Side-chain replacements in a nanobody modelled against a DUF7736 protein

The starting design was a 121-residue nanobody that sat with its CDR3 loop against its target, a DUF7736 domain-containing protein from Candidatus Harrisonbacteria, possibly just one domain of it. All structures and binding effects described here were computed, not measured.

Target sequence: MEKKKFHCGDILSIITGRLLSPRRMHGVMDLLHFMTGDNGYGRDIPGASEICANHLLRQFPQLSSYEIEIALLELNKTLMSTPSHSEKKDIVVRWLEKQIKIYGAIFLVSQIPEDEWVEENHKRMIAKKK

Starting nanobody: QVQLQESGGGLVQPGGSLRLSCAASGRVSGDYVASWFRQAPGKEREFVATASGGDDPTFYADSVQGRFTVSRDNAKNTVYLQMNSLKPEDTAVYYCAILNEDPDYILGFYWGQGTQVTVSS

Predicted complex (target, then binder):
Amino acid sequence: MEKKKFHCGDILSIITGRLLSPRRMHGVMDLLHFMTGDNGYGRDIPGASEICANHLLRQFPQLSSYEIEIALLELNKTLMSTPSHSEKKDIVVRWLEKQIKIYGAIFLVSQIPEDEWVEENHKRMIAKKK
Amino acid sequence: QVQLQESGGGLVQPGGSLRLSCAASGRVSGDYVASWFRQAPGKEREFVATASGGDDPTFYADSVQGRFTVSRDNAKNTVYLQMNSLKPEDTAVYYCAILNEDPDYILGFYWGQGTQVTVSS
Repeated sequence: MEKKKFHCGDILSIITGRLLSPRRMHGVMDLLHFMTGDNGYGRDIPGASEICANHLLRQFPQLSSYEIEIALLELNKTLMSTPSHSEKKDIVVRWLEKQIKIYGAIFLVSQIPEDEWVEENHKRMIAKKK
Repeated sequence: QVQLQESGGGLVQPGGSLRLSCAASGRVSGDYVASWFRQAPGKEREFVATASGGDDPTFYADSVQGRFTVSRDNAKNTVYLQMNSLKPEDTAVYYCAILNEDPDYILGFYWGQGTQVTVSS
């Protein structure tokens, strides 16, 4: 099973739904592509994002802490009250630096096995019909 | 918030061509990922094509590979679907969707309202 290094911001972007990656969209798409392969990330991006988020939290359970939830709520409030885009960028960078000090900057991520990806995507499609 | 407006649909004979457009407006980054889906009467919505930004790969459904081409004009925040060698089986409502980051750093997936393509002799 292949593994690859990703920035904390790449991982948190998928987990939180905020673009926190230093490589921005490229970092998000790189992580989705690595974890799901060509049949996942480019053909069902919402599904790839959801399934990858669950698997990332299984690989790195420390990222599901109450402290991250509170930090994200605080980030959201600060961004909503800040009108300048350049100031928002600085806020996000500083927020990410705080998370890096706690959890580390680099994570070694495992791929989702193809058969597991297919099964999880099938389950998601059934639930989505509701 | 992002608004998507599809256009370019219509009635065409088998073997003909159409070019669909999807114009994105509102809080759109230049780094979005765009997809086309379609839904024929009585069928589920199905994937057609994805255009990623930069050097990232494009993807096509097997049923359209070699006949359809997706492209982007980032200056206009517009995605195109060039449909050649059209068949009656391509008859559907075609939907544009994008994965976008807004200025508040929220990732969001947005859909257009669709444009009708009808291929009939």

Numbering runs sequentially along each chain, without an antibody scheme. In CDR3, Tyr105 and Leu107 formed backbone hydrogen bonds with the target's loop residues Leu19 and Gly17, while Glu101 and Asp104 made salt bridges to its Arg24 and Lys88. The binder's Val33 and Leu99 covered target Met25, and Phe109 lay on target Ile45 and Pro46. Each mutant was made from the running best, initially this design, and compared with it.

F59L+Y105R gave a large predicted loss. In CDR2, Phe59 had rested on target Tyr41, and in CDR3, Tyr105 had lain against target Lys88 and Val92. The mutant could not be placed reliably. Arginine may have been repelled by the lysine, but two aromatic rings were lost together.

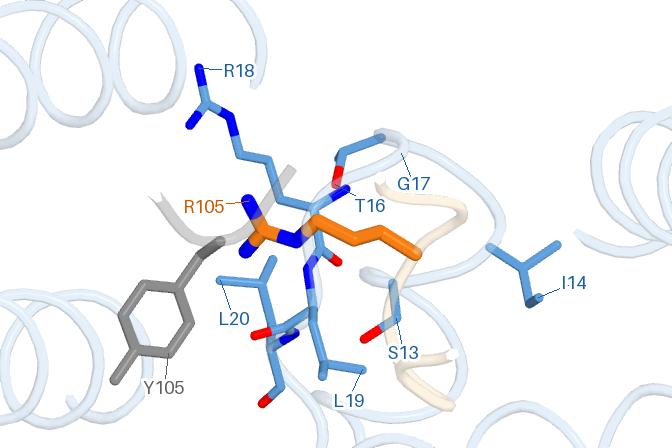
Y105R on the earlier design's pose near target Gly17, Arg18 and Leu19, with the old side chain gray, the new one orange and target residues blue. In every panel, a dashed line is a polar contact in that particular model; the text counts only contacts that most of the models share.

With V33Q+L99Y, predicted affinity was far lower, and no dependable pose emerged. Val33 in CDR1 had touched target Met25 and Met29, and Leu99 in CDR3 shared Met25. Both replacements brought polar groups to a greasy surface, where they probably lacked hydrogen-bond partners.

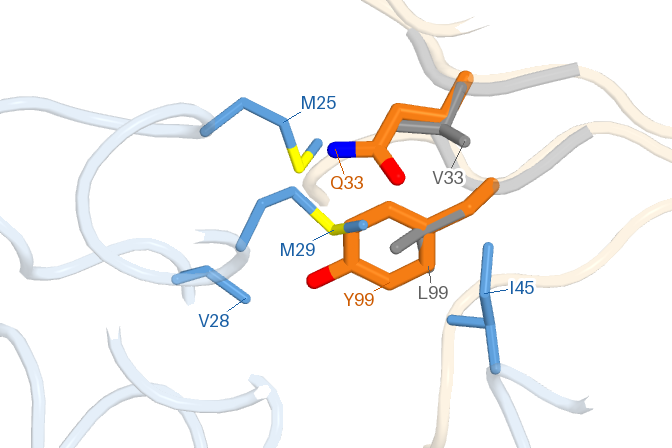
V33Q+L99Y on the earlier design's pose, with target Met25, Val28, Met29 and Ile45.

L107V alone was expected to be a much weaker binder. Leu107 had nestled against target Gly17, Arg18, Leu19 and Met25, and without it the model found no convincing arrangement. Valine is also hydrophobic, but it is shorter and branches nearer the backbone, so reach and shape seem to matter here.

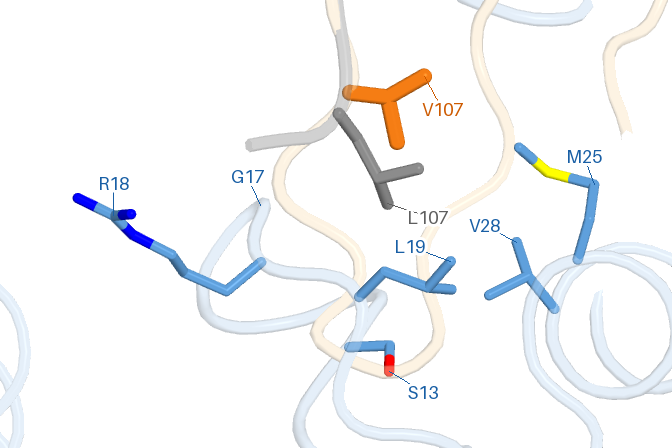
L107V on the earlier design's pose, with target Gly17, Arg18, Leu19 and Met25.

R27Y+D31Q+Y105E sharply decreased predicted affinity, leaving the pose uncertain. In CDR1, Arg27 had been awkwardly close to the like-charged target Lys88, and Asp31 had hydrogen-bonded to the backbone of target Met25. Position 105 had now fared badly with either charge, suggesting that its ring mattered, although neither replacement was isolated.

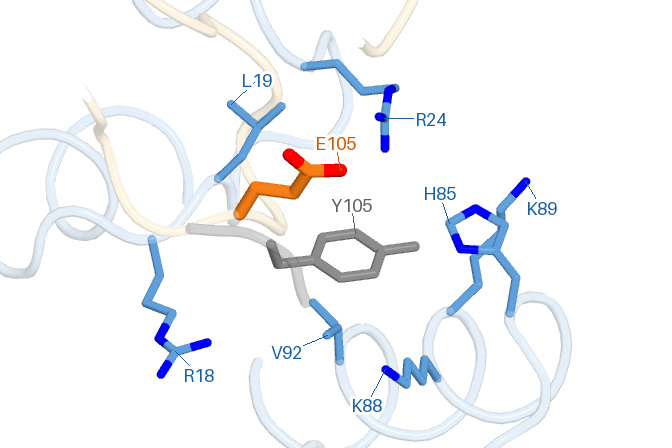
Y105E on the earlier design's pose, with target Leu19, Lys88 and Val92.

D31N+E101D+I106L was far less likely to bind, by the model, which gave no trustworthy pose. These conservative replacements altered residues contacting target Met25, Arg24 and Arg18, respectively. Aspartate may have been too short for the Arg24 salt bridge, but the contacts did not identify a cause.

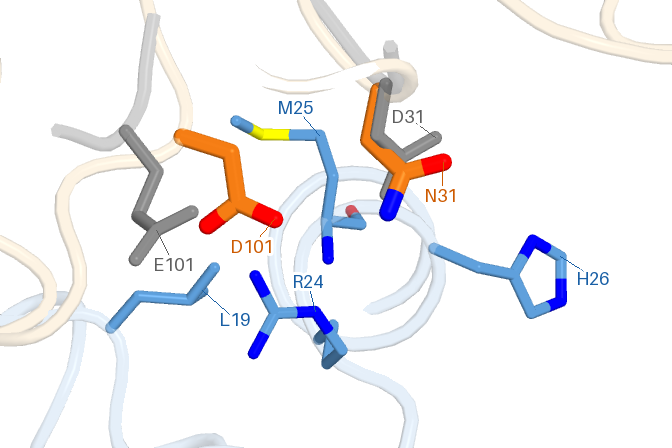
D31N+E101D on the earlier design's pose, with target Leu19, Arg24 and Met25.

S52Y increased predicted affinity and became the running best. Ser52 in CDR2 had made no persistent contact, whereas tyrosine reached the target's helical His26 and Met29. The large ring probably covered surface that serine had left exposed.

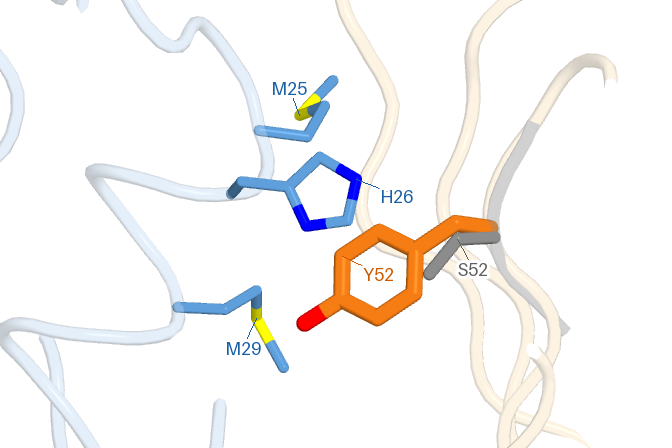
S52Y, with the old binder overlaid on the new pose, beside target Met25, His26 and Met29.

V28I+D104N brought a predicted gain and was carried forward. Binder position 28, in CDR1, stayed clear of the target. Asp104 had held target Lys88 by a salt bridge and Arg18 by a backbone hydrogen bond, while Asn104 hydrogen-bonded to Lys88 and leaned on target Met80. A neutral amide may suit that partly nonpolar spot, though the replacements were not separated.

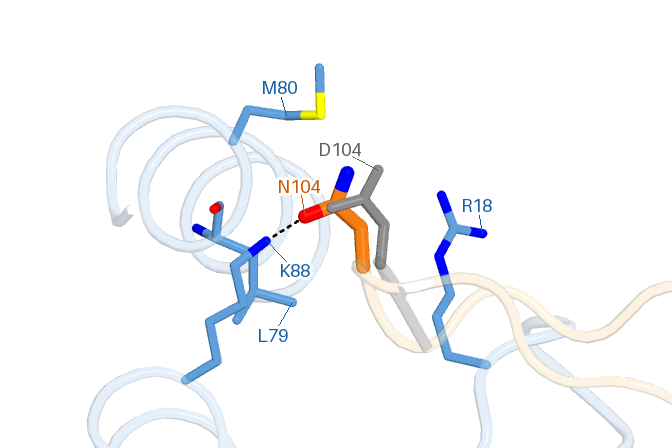
D104N with target Arg18, Leu79, Met80 and Lys88.

For L99G, predicted affinity was much lower, with no well-defined pose. Leu99 had been touching both target Met25 and Met29. Glycine presumably left a cavity there and may also have loosened the base of CDR3.

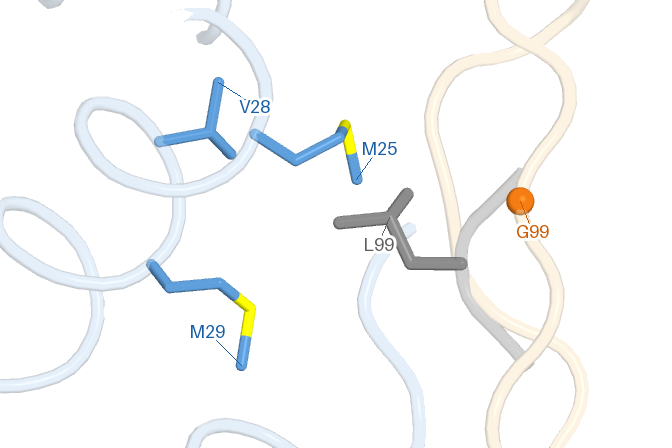
L99G with target Met25, Val28 and Met29.

D55G+L99F+E101A left predicted affinity about unchanged and was not kept. Position 55 in CDR2 had no lasting contact either way. In a shifted pose, Phe99 extended beyond the methionines to target Val28 and Ile45, while Ala101 kept target Leu19 but lost the Arg24 salt bridge. Gains and losses may have cancelled, and the bridge was apparently dispensable in this setting.

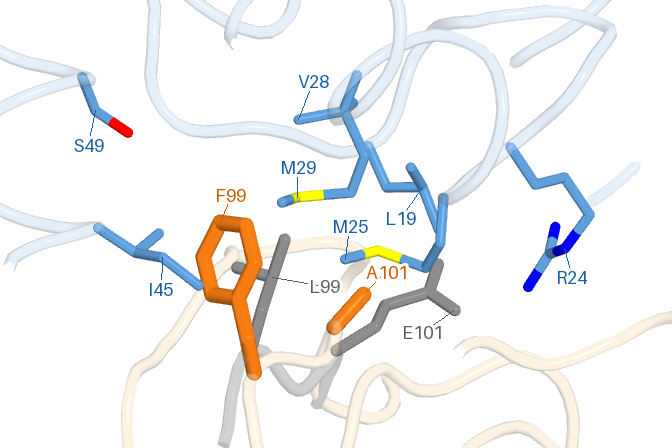
L99F+E101A with target Leu19, Arg24, Met25, Val28, Met29 and Ile45.

G53P+L99F produced a large predicted loss and could not be positioned with confidence. Gly53 in CDR2 had not engaged the target, while Leu99 had covered the methionines. Since phenylalanine had just been tolerated, its fit may depend on the accompanying replacements, or proline may have strained CDR2.

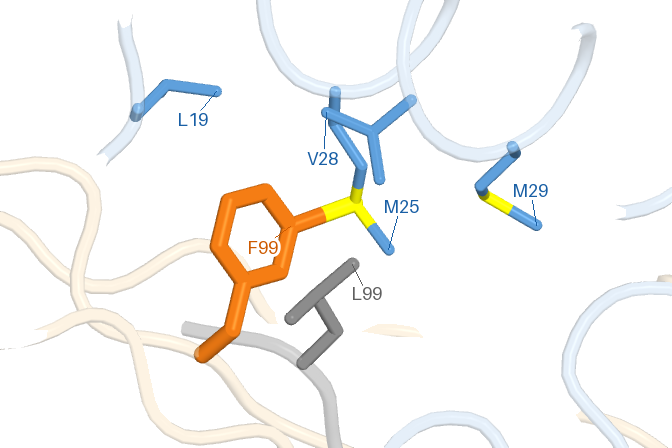
L99F with target Leu19, Met25, Val28 and Met29.

P57K was expected to be a stronger binder and took over as the running best. Pro57 had stood clear of the target, but lysine lay against its His26, and binder Asp55 took over Asp56's contacts with that histidine. Both the longer side chain and a freer CDR2 backbone could have helped.

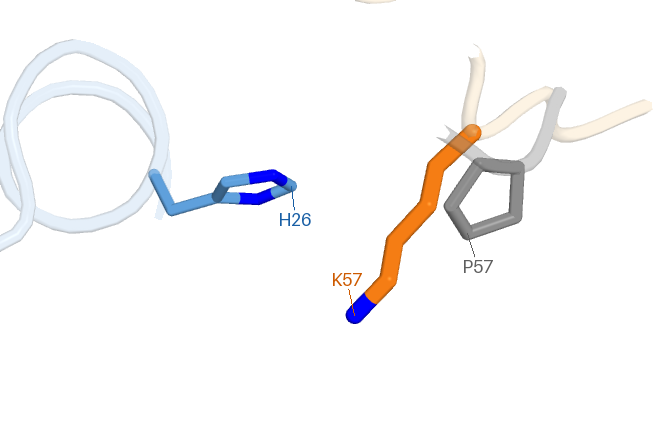
P57K beside target His26, with the old binder overlaid on the new pose.

Predicted affinity decreased with G53P+N100Q. Position 53 still made no regular contact, and position 100 in CDR3 only grazed target Met25, as before. Binder Asp55 no longer rested on target His26, but the contacts otherwise explained little.

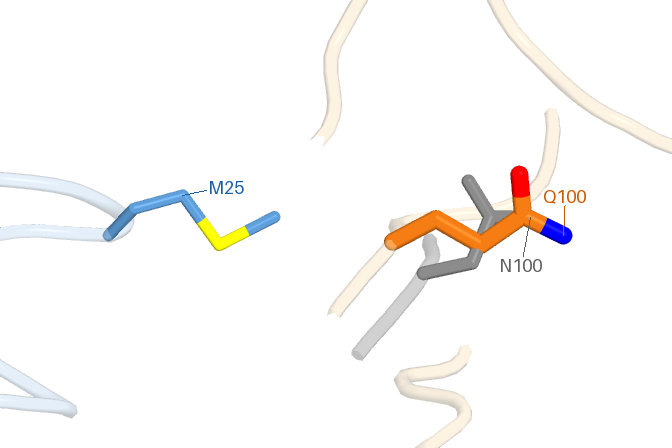
N100Q beside target Met25.

V33I+I106A was less likely to bind, by the model. Ile33 retained target Met25 and Met29, and Ala106 still touched target Arg18. Binder Asp31 gained packing on Met25 as Asp55 lost it on His26. Isoleucine may have crowded the methionines, or alanine may have covered too little of the arginine.

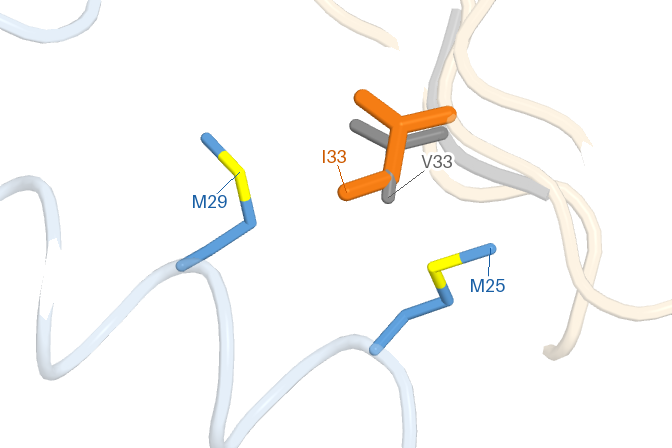
V33I with target Met25 and Met29.

For G53P+P103E+G108K, predicted affinity was higher, and all three replacements were kept. Pro53 now sat on target Met25 and His26. In CDR3, Glu103 made a backbone hydrogen bond to target Lys88, which proline had only brushed, while position 108 remained out of contact. Binder Lys57 also gained a salt bridge to target Asp30, and Phe59 met target His33, although a few other contacts lapsed. Given its earlier showings, any benefit from Pro53 seemed to depend on its context.

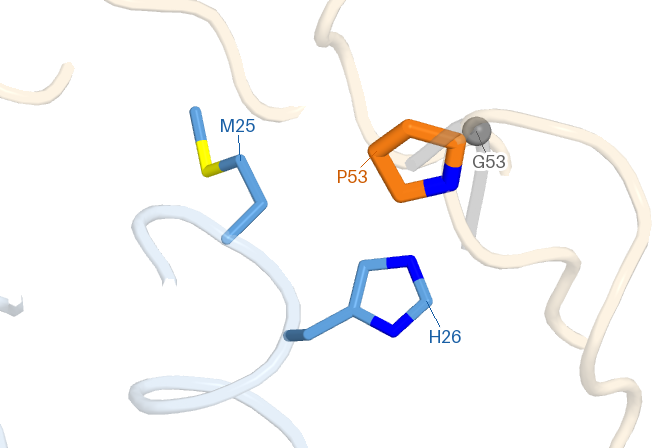
G53P, with the old binder overlaid on the new pose, beside target Met25 and His26.

F59H+L99W+Y105Q gave a predicted loss. The pose shifted, His59 moved from target His33 to Gly40, and Trp99 spread over target Met25, Val28, Met29, Leu32, Ile45 and Ser49. Gln105 kept the backbone bond to target Leu19 but left Lys88 and Val92, and the framework's Phe37 lost target Arg43 and Asp44. The tryptophan's broader contact apparently did not compensate.

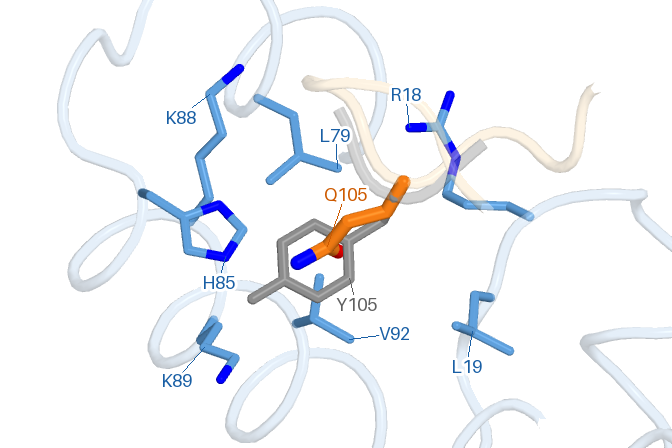
Y105Q with target Leu19, Lys88 and Val92.

T50L+N100Q increased predicted affinity and was carried forward. Thr50 in CDR2 had scarcely reached target Met29 and Tyr41, whereas leucine settled on Met29. Gln100 made no consistent contact, so the added hydrophobic packing is the likelier explanation, though it was not tested alone.

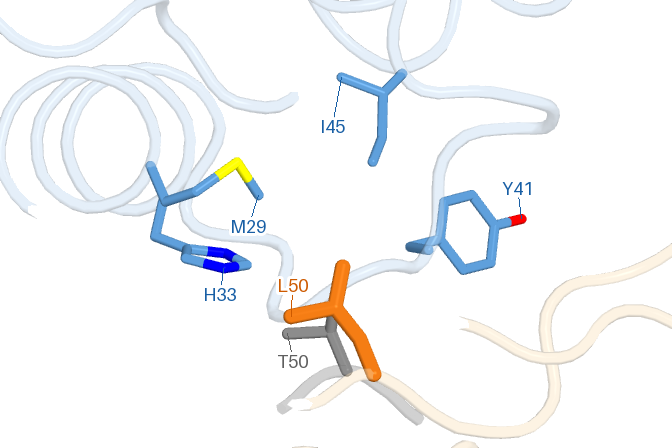
T50L with target Met29, His33, Tyr41 and Ile45.

P53Q+L107D was expected to be a far weaker binder, and its placement was unresolved. It removed Pro53 from target Met25 and His26, and Leu107 from the site between target Leu19 and Met25. Burying a charge there would probably be costly, consistent with the sensitivity shown by L107V.

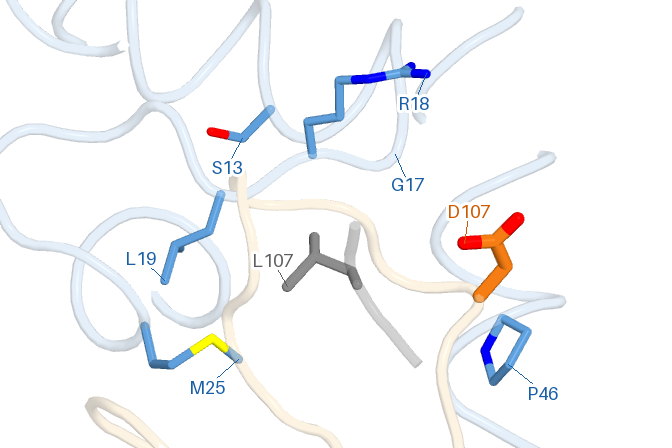
L107D on the earlier design's pose, with target Gly17, Arg18, Leu19 and Met25.

The best design overall therefore carried V28I+T50L+S52Y+G53P+P57K+N100Q+P103E+D104N+G108K. Its predicted affinity was far higher than that of the starting design, and its interface was modelled with confidence.

Final nanobody: QVQLQESGGGLVQPGGSLRLSCAASGRISGDYVASWFRQAPGKEREFVALAYPGDDKTFYADSVQGRFTVSRDNAKNTVYLQMNSLKPEDTAVYYCAILQEDENYILKFYWGQGTQVTVSS

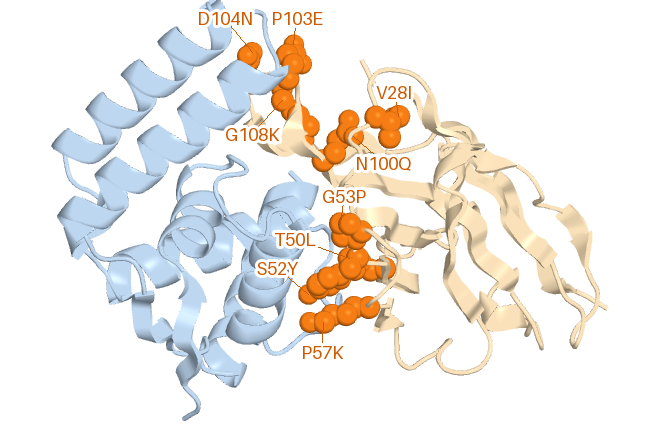
The final complex, with the target pale blue, the binder pale orange and side chains that differ from the start as orange spheres.

For this target, the predictions favor hydrophobic cover of its Met25 and Met29, supplied by the binder's Val33, Leu50 and Leu99. They favor a CDR3 that bonds backbone to backbone with target Gly17 and Leu19, with leucine at 107 and an aromatic ring at 105 against target Lys88 and Val92. Around this core, the model prefers Tyr52 and Lys57 facing target His26 and Asp30, and hydrogen bonds to target Lys88 from positions 103 and 104. The clearest things to avoid are shortening Leu107 and stripping away Leu99's side chain. On less direct evidence, polar or charged replacements at 33, 105 and 107 are also disfavored, and larger rings at 99 brought no predicted gain in any combination tried.